# Fitting a nanobody to a SIMPL domain protein

Burying a greasy surface releases water, but burying a polar group is costly unless the partner replaces its hydrogen bonds. The site on this target, a SIMPL domain-containing protein from Bdellovibrionales, posed both problems: it combined hydrophobic side chains on a helix and nearby strands with acidic residues and exposed loop backbone.

Target sequence: MKKTIAALILTFATCIAHADDRLIIVSGSAEKGLDPNMVIMNVEVWSKATTAKQAQQLAATQYKQVKKTFDDFKIKKEDIQTDNYSLNPEYIYDQKTQQNKMVGFRVVNNVLVTFRNVADAGNFLDALVVEKKGTDSGVNVNNINWDSDQRQRVETAALADAVHSAKAKAEEIAKAAGVKIKNVARISHGASAIRPPMPMNRGFAMKAMAAGDSAPTELSGGQIKVRVEVTAEYEIN

Starting nanobody (VHH): QVQLVESGGGLVQPGRSLRLSCAASGYDISHAFVAWYRQAPGKQRELVASILGRRFTQYADSVKGRFTISRDNGKNTVYLQMNSLKPEDTAVYYCNVVLPNYWGQGTQVTVSS

Here is the predicted structure of the unmutated complex.
């Protein structure tokens, strides 16, 4: 019999008369543009030869020229990072034997370069990648990506604007509904902060370039677009 | 004063060609990052092609194989060769130096029977 009193308490546990749970739920967003002030490049130094030692020597000689170009453009040591270095047998398909035939060795040295004098990037790339014919070594530039060291600061500023946008929406809704905003119940962000800039790399394909080159990362109207969104919940009354 | 002047637009029949020019003054665009954009009526401005330095080019899928971007640094000019033109290529075409962000005033291209 006393357990029926517990069921009565459970019946009131729903607290259907929750006037304090009255909320206006809105989203706010902001977008800021910023100019790129750096470009990140994958510089591939490659060579091939009949022996591994010869291939490595050719690659070292080629990298010495690349390093001279880095020095000429005053690229700091911290802006140069070796990504990987590989030495592998190289094969061609032999139609007569219908088998792969080892013809030598190939070295690939990938270097990640951050270039900060962005207005001069075209000169750097032209000096780095010289048109060549009939050579057993070379330089390719892959993955040209524009960026800014101000990205996080701009993201932080955009969050403030997104919150102001959400508050403005909540105030308009409250006014139209004849209620008053009491306080902020919840603010969350995160979910929209990870969206990449859209969409230019989707619409571009490589035109005849030096072997192994890739298209630059596209800019929206010449700027990096930083977009953020927040969700805010306001108690009313 | 930096000025970009586009030229070479006009009215052409489908399947014909045009060559657009972007001549720069007050700024040396040799080796610069230069792009062509277009904007059709009622649509967003879209990137058509870009060139960085002498040889690093990009193209929109819709123009790949038909359009070619090039430069003549002796004339401080970038070109867009537009072959096999289609009605959907009808737009105002703008030249853009990406860094610093300079724009021309545009040239009209109309492809119609």
């Amino acid at each position: 019999m006393k357990k029926t009193i517990a069921a009565l308490i459970l019946t009131f546990a729903t607290c259907i008369a929750h006037a304090d749970d009255r909320l206006i739920i809105v989203s706010g967003s902001a977008e800021k543009g910023l100019d790129p002030n750096m470009v990140i490049m994958n510089v591939e130094v490659w060579s091939k030869a009949t022996t591994a030692k010869q291939a490595q020597q050719l690659a070292a000689t080629q990298y010495k020229q690349v390093k001279k170009t880095f020095d000429d453009f005053k690229i700091k040591k911290e802006d140069i990072q070796t990504d990987n270095y590989s030495l592998n047998p190289e094969y061609i398909y032999d139609q007569k034997t219908q088998q792969n035939k080892m013809v030598g060795f190939r070295v690939v040295n990938n270097v990640l370069v951050t270039f900060r004098n962005v207005a001069d990037a075209g000169n750097f790339l032209d000096a780095l990648v010289v048109e060549k014919k009939g050579t057993d070594s070379g330089v390719n530039v892959n993955n040209i990506n524009w960026d800014s060291d101000q990205r996080q600061r701009v993201e932080t500023a955009a969050l403030a604007d997104a919150v102001h946008s959400a508050k403005a929406k909540a105030e308009e809704i409250a006014k139209a509904a004849g209620v008053k905003i009491k306080n902020v119940a919840r603010i969350s962000h995160g979910a929209s902060a990870i969206r990449p800039p859209m969409p230019m790399n989707r619409g571009f394909a490589m035109k005849a370039m030096a072997a192994g080159d890739s298209a630059p990362t596209e800019l929206s109207g010449g700027q990096i677009k930083v977009r953020v969104e927040v969700t805010a919940e306001y108690e009313i009354n | 004063q930096v000025q970009l002047v586009e030229s070479g637009g006009g009215l052409v029949q489908p399947g014909r060609s045009l060559r657009l020019s972007c001549a720069a003054s007050g700024y040396d665009i040799s080796h610069a990052f230069v792009a062509w954009y277009r904007q059709a009526p009622g649509k967003q401005r879209e990137l058509v092609a870009s060139i960085l330095g002498r040889r690093f080019t990009q193209y929109a899928d819709s123009v790949k194989g038909r359009f070619t971007i090039s430069r003549d640094n002796g004339k401080n000019t970038v070109y867009l060769q537009m072959n096999s033109l289609k009605p959907e290529d009808t737009a105002v075409y703008y030249c853009n130096v990406v860094l610093p962000n300079y724009w021309g005033q545009g040239t009209q291209v109309t492809v119609s029977s």

All structures and binding outcomes were computed, and none was measured. Each candidate was compared with the template, the best design up to that point. Numbering is sequential along each chain, not by an antibody scheme, and mutations always refer to the binder.

## p.Leu52Met and p.Tyr59Thr

In CDR2, Leu52 rested against the target's helix at Gly122 and Leu125, while Tyr59 made no lasting contact. Once both mutations were introduced, the nanobody became a weaker predicted binder and was set aside. Met52 additionally reached target Ala121 and Trp146, but the pose shifted and binder His31 lost its hydrogen bond to target Asp126. The longer side chain may have displaced the binder, although Thr59 could have contributed without touching the target.

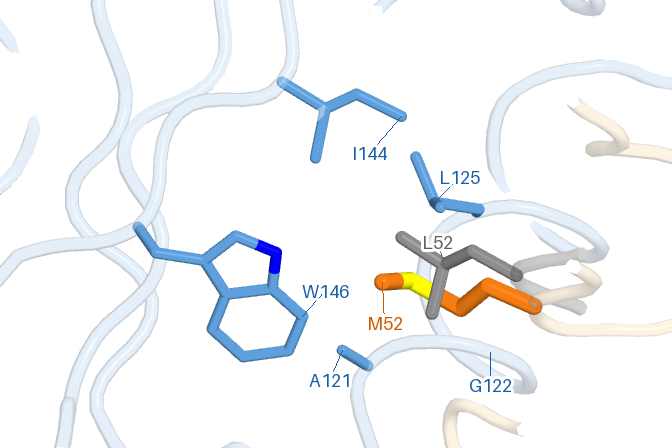
The p.Leu52Met mutation near target Gly122, Leu125 and Trp146, with the old side chain gray, the new one orange and target residues blue. Dashes in these pictures mark polar contacts in a single prediction; only those that persist from model to model count as bonds in the text.

## p.Gly53His and p.Thr57Trp

Gly53 grazed target Gly122 and Asp126; Thr57 had no steady partner. When assessed computationally, this candidate fell far short of the template. It could not be placed reliably, perhaps because one or both rings crowded CDR2.

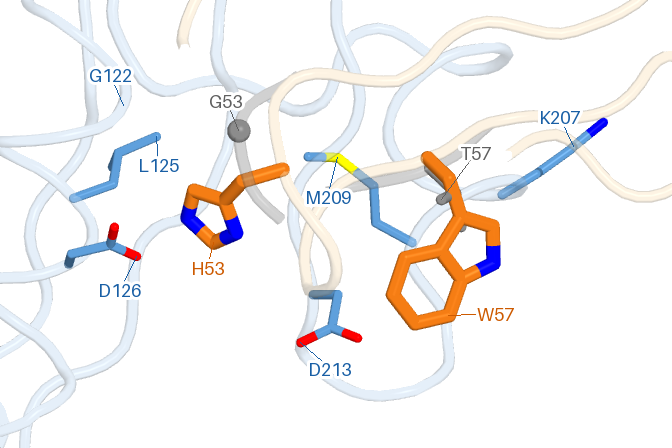
The p.Gly53His and p.Thr57Trp mutations, with target Gly122, Asp126, Lys207 and Met209.

## p.Thr57Asp

Here only Thr57, still without a steady partner, was replaced. The mutation seemed to diminish predicted affinity sharply. No dependable complex emerged, and the contacts offered no explanation.

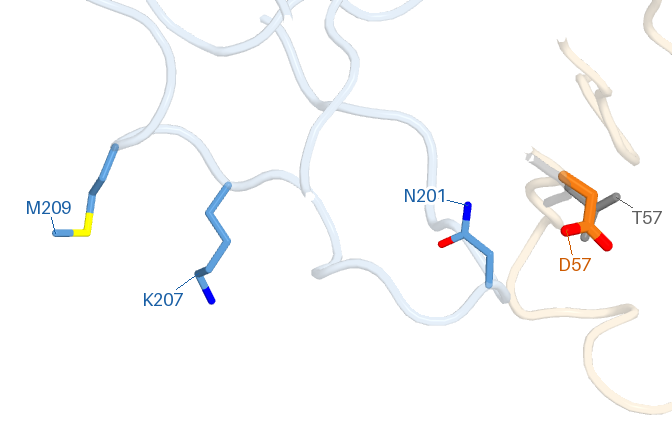
The p.Thr57Asp mutation, with target Asn201, Lys207 and Met209.

## p.Arg55Phe and p.Tyr59Met

Arg55 in CDR2 brushed target Val129, Glu131 and Ala210, and Tyr59 had no regular contact. The double change helped modelled binding and became the template. Phe55 settled against target Val129, and in the shifted pose binder Val98 met target Leu219. An aromatic ring plausibly suited the valine better than a charged side chain did. Met59 made no steady contact, but its contribution was not isolated.

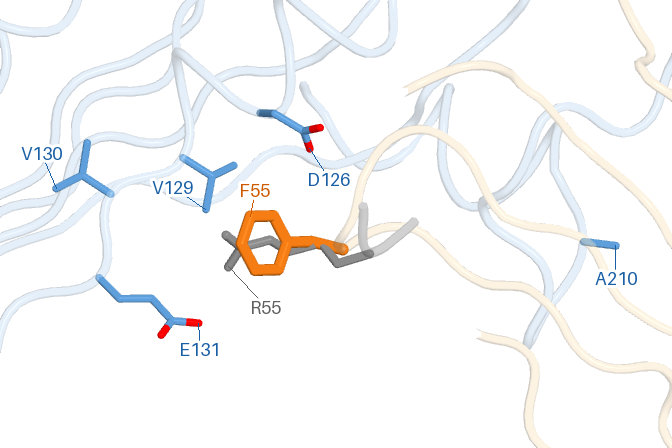
The p.Arg55Phe mutation, with target Asp126, Val129 and Glu131.

## p.Gly53Arg

Gly53 still lay in light contact with target Gly122 and Asp126. According to the structural model, p.Gly53Arg greatly decreased binding. No credible pose was found. Although arginine can pair with aspartate, there may have been no room for it beside the helix.

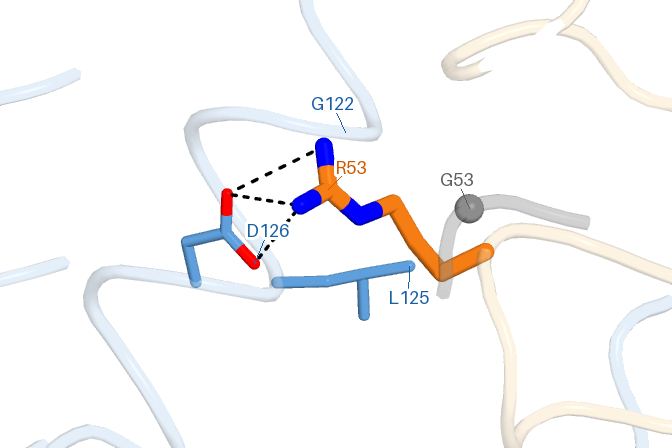
The p.Gly53Arg mutation, with target Gly122, Leu125 and Asp126.

## p.Gly53Lys

Lysine offered a slimmer cation at the same glycine, facing the same helix. This variant's predicted affinity came out far behind the template's. Its placement was also uncertain. Histidine, arginine and lysine all add bulk and restrict the backbone, so the position probably needed glycine's smallness or flexibility.

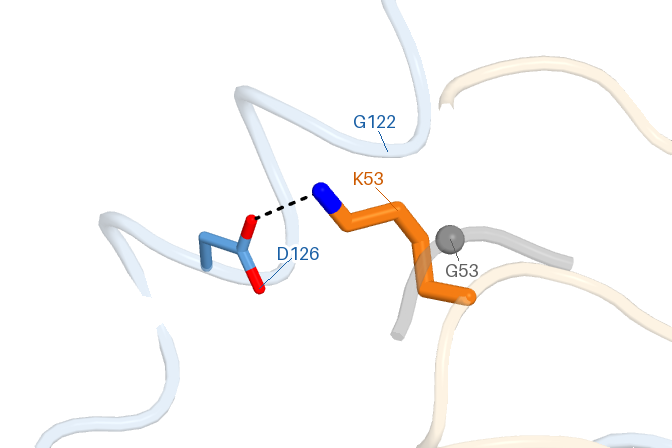
The p.Gly53Lys mutation, with target Gly122 and Asp126.

## p.Leu52Phe

This mutation kept Leu52's hydrophobic character against target Gly122 and Leu125 but changed its shape. With phenylalanine introduced, the nanobody became a much weaker predicted binder. It had no well-defined pose, suggesting that a rigid ring did not fit leucine's space.

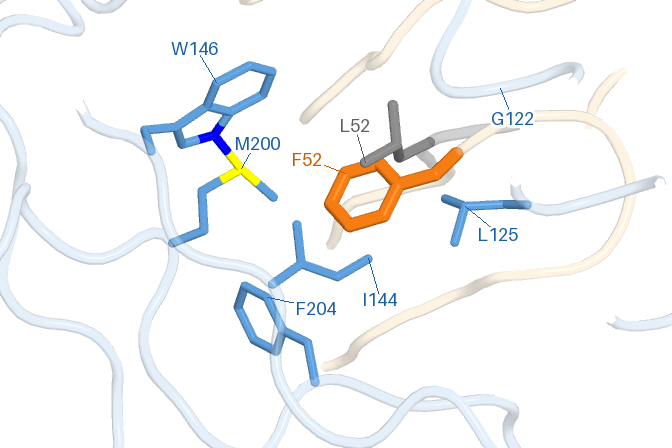
The p.Leu52Phe mutation, with target Gly122, Leu125, Ile144 and Trp146.

## p.His31Tyr, p.Leu52Lys and p.Leu99Ala

His31 in CDR1 lay against target Gly122 and Asn123 and hydrogen-bonded to Asp126. Leu52 covered target Gly122 and Leu125, and Leu99 in CDR3 touched target Pro36, Trp146 and Leu219. Assessed in the model, the candidate badly underperformed the template. No trustworthy complex formed. Burying a charge at position 52 was one plausible cause, but either other mutation could have contributed.

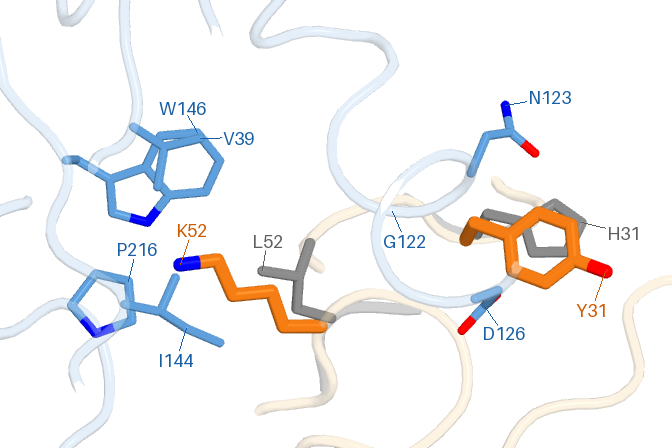
The p.Leu52Lys and p.His31Tyr mutations laid onto the template's pose, with target Gly122, Asn123, Asp126 and Trp146.

## p.Leu52Ala and p.Phe55Leu

Leu52 contacted target Gly122 and Leu125, and Phe55 contacted target Val129. Shrinking both seemed to reduce predicted affinity severely. Ala52 only skimmed target Leu125, and Leu55 only skimmed Asp126 and Val129. The binder shifted, bringing its Phe33 against the helix, while its His31 traded the bond to target Asp126 for a backbone bond with Gly122. These adjustments apparently could not replace the lost hydrophobic packing.

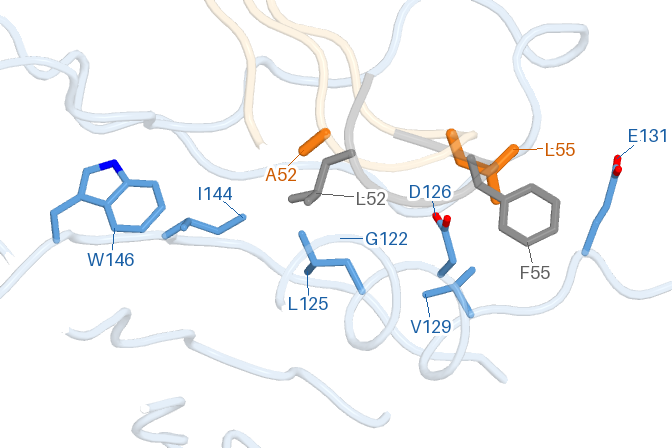
The p.Leu52Ala and p.Phe55Leu mutations, with target Gly122, Leu125, Asp126 and Val129.

## p.Leu52Phe, p.Phe56Ile and p.Asn101Asp

Beside Leu52's helix contacts, Phe56 spanned target Leu125, Val129, Val141 and Ile144. Asn101 in CDR3 hydrogen-bonded to the backbone of target Gly221. The triple change hurt modelled binding heavily. The pose was unresolved, as with p.Leu52Phe alone, so little could be inferred about the other two mutations.

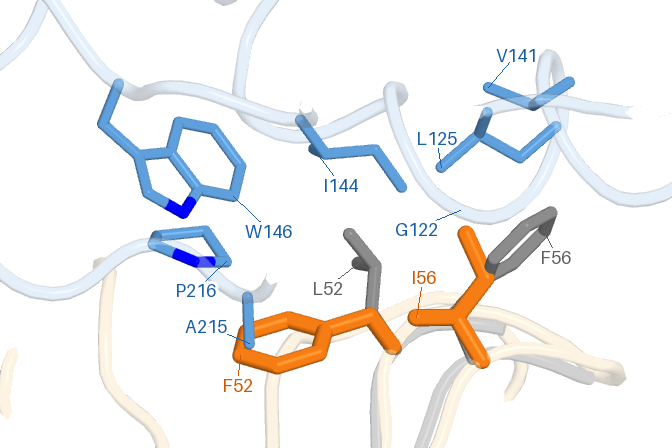
The p.Phe56Ile and p.Leu52Phe mutations laid onto the template's pose, with target Leu125, Val141, Ile144 and Trp146.

## p.Leu99Pro

Leu99 sat among target Pro36, Trp146 and Leu219. According to the model, proline left binding essentially unaffected, and the template was retained. Pro99 instead met target Val118 and Ala119. As the pose moved, binder Tyr37 reached target Gly221, and binder His31 again exchanged its Asp126 bond for one with Gly122. Gains and losses probably balanced.

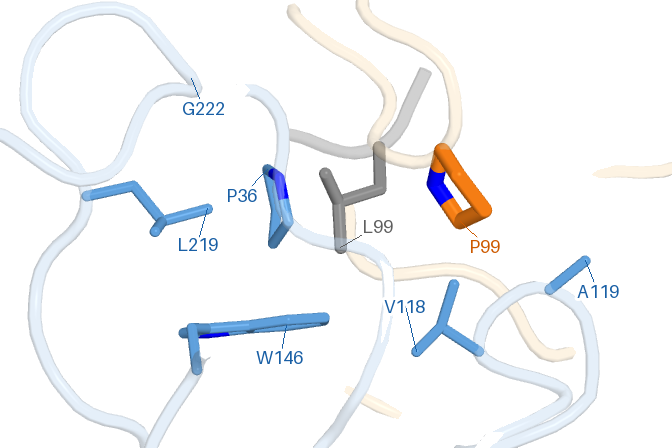
The p.Leu99Pro mutation, with target Pro36, Val118, Ala119 and Trp146.

## p.Ala32Lys, p.Phe33Pro and p.Gln58Arg

In CDR1, Ala32 had no steady contact, while Phe33 touched target Trp146, Pro216 and Leu219. Gln58 in CDR2 leaned on target Ala215. This variant's predicted affinity came out ahead, and it became the template.

Arg58 formed a salt bridge with target Asp213, contacted Thr217 and hydrogen-bonded to the backbone of Ala215 and Pro216. Binder Thr57 gained a backbone hydrogen bond to target Ser214. Lys32 bonded to the backbone of target Ala119, and Pro33 kept the Trp146 contact. Arginine's charge and hydrogen-bond donors appeared well suited to the acidic loop, but no single mutation could be credited.

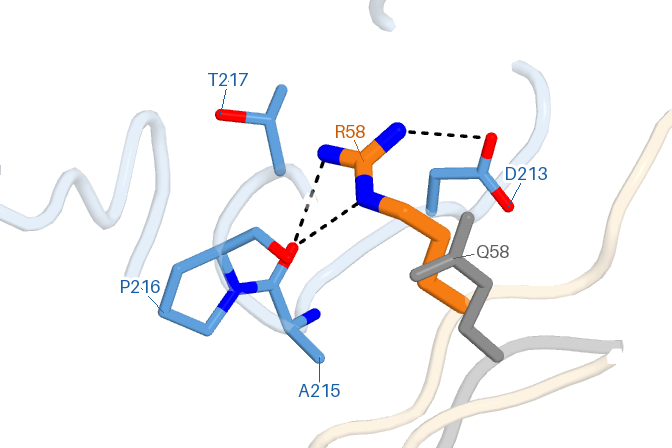
The p.Gln58Arg mutation, with target Asp213, Ala215, Pro216 and Thr217.

## p.Pro100Lys

Pro100 in CDR3 made no persistent contact. Once lysine was introduced, the nanobody became a tighter predicted binder, and the mutation was kept. Lys100 had no steady partner either. Binder Asn101 now rested on target Gly221 but lost its hydrogen bond there and its Gly222 contact, and binder Leu99 left target Pro36. These contacts did not explain the gain.

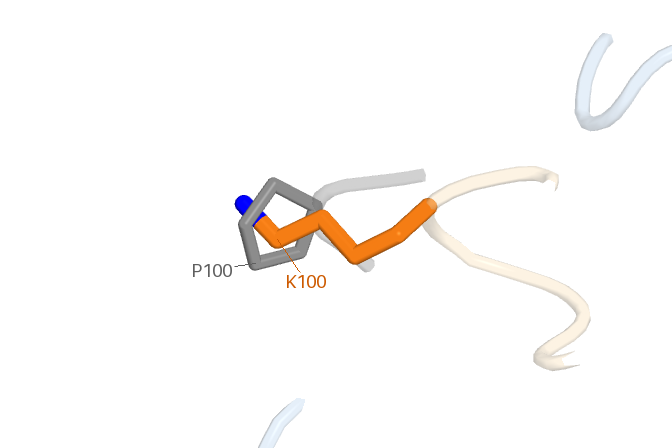
The p.Pro100Lys mutation, with no target residue close enough to be drawn.

## p.Thr57Leu

By now, Thr57's backbone was hydrogen-bonded to target Ser214 and Ala215. In the computed assessment, the leucine candidate fell far below the template and was discarded. Leu57 met target Ile144 and Trp146 instead, the pose shifted, and binder Phe55 lost its hold on target Asp126. Since aspartate had also fared poorly, threonine may have favored a CDR2 conformation that neither replacement supported.

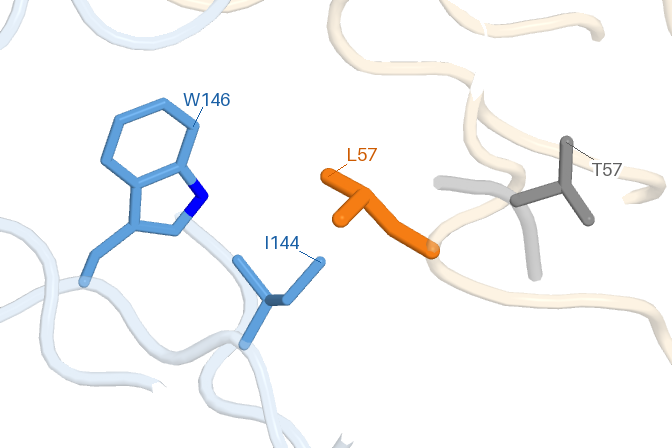
The p.Thr57Leu mutation, with the template laid onto the new pose beside target Ile144 and Trp146.

## The resulting design

The best design carried p.Ala32Lys, p.Phe33Pro, p.Arg55Phe, p.Gln58Arg, p.Tyr59Met and p.Pro100Lys. It was predicted to bind far better than the starting nanobody, with a confidently modelled interface.

Final sequence: QVQLVESGGGLVQPGRSLRLSCAASGYDISHKPVAWYRQAPGKQRELVASILGRFFTRMADSVKGRFTISRDNGKNTVYLQMNSLKPEDTAVYYCNVVLKNYWGQGTQVTVSS

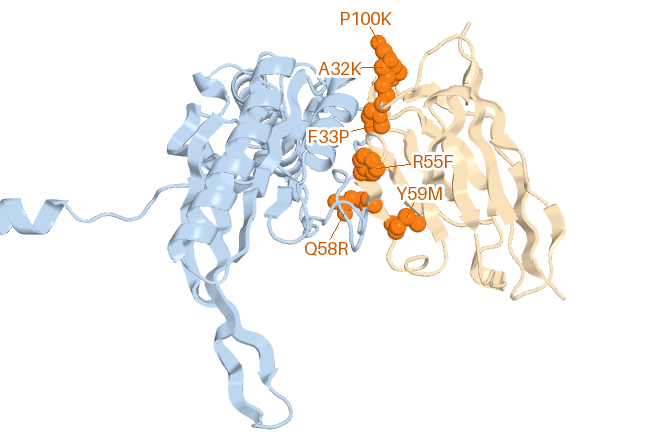
The whole final complex, with the target pale blue, the binder pale orange and side chains that differ from the start as orange spheres.

## What the predictions favored

CDR2 carried much of the interface. Against the target's helix and strands, the predictions favored leucine at binder position 52 and glycine at 53. The best design also placed Phe55 on target Val129 and Phe56 across the patch containing target Leu125 and Ile144, although neither ring was tested alone. Binder His31 bonded to target Asn123, while Pro33 and Leu99 flanked target Trp146; position 99 also tolerated proline.

The target's loop appeared to want polar partners: backbone hydrogen bonds from binder Thr57, and positive charges from binder Arg58 and framework Lys64 opposite target Asp213. Lysine was preferred to proline at binder position 100 for unclear reasons.

The predictions argued against long side chains at binder position 53, a ring at 52, shrinking 52 and 55 together, and replacing Thr57, even when the replacement found new hydrophobic contacts.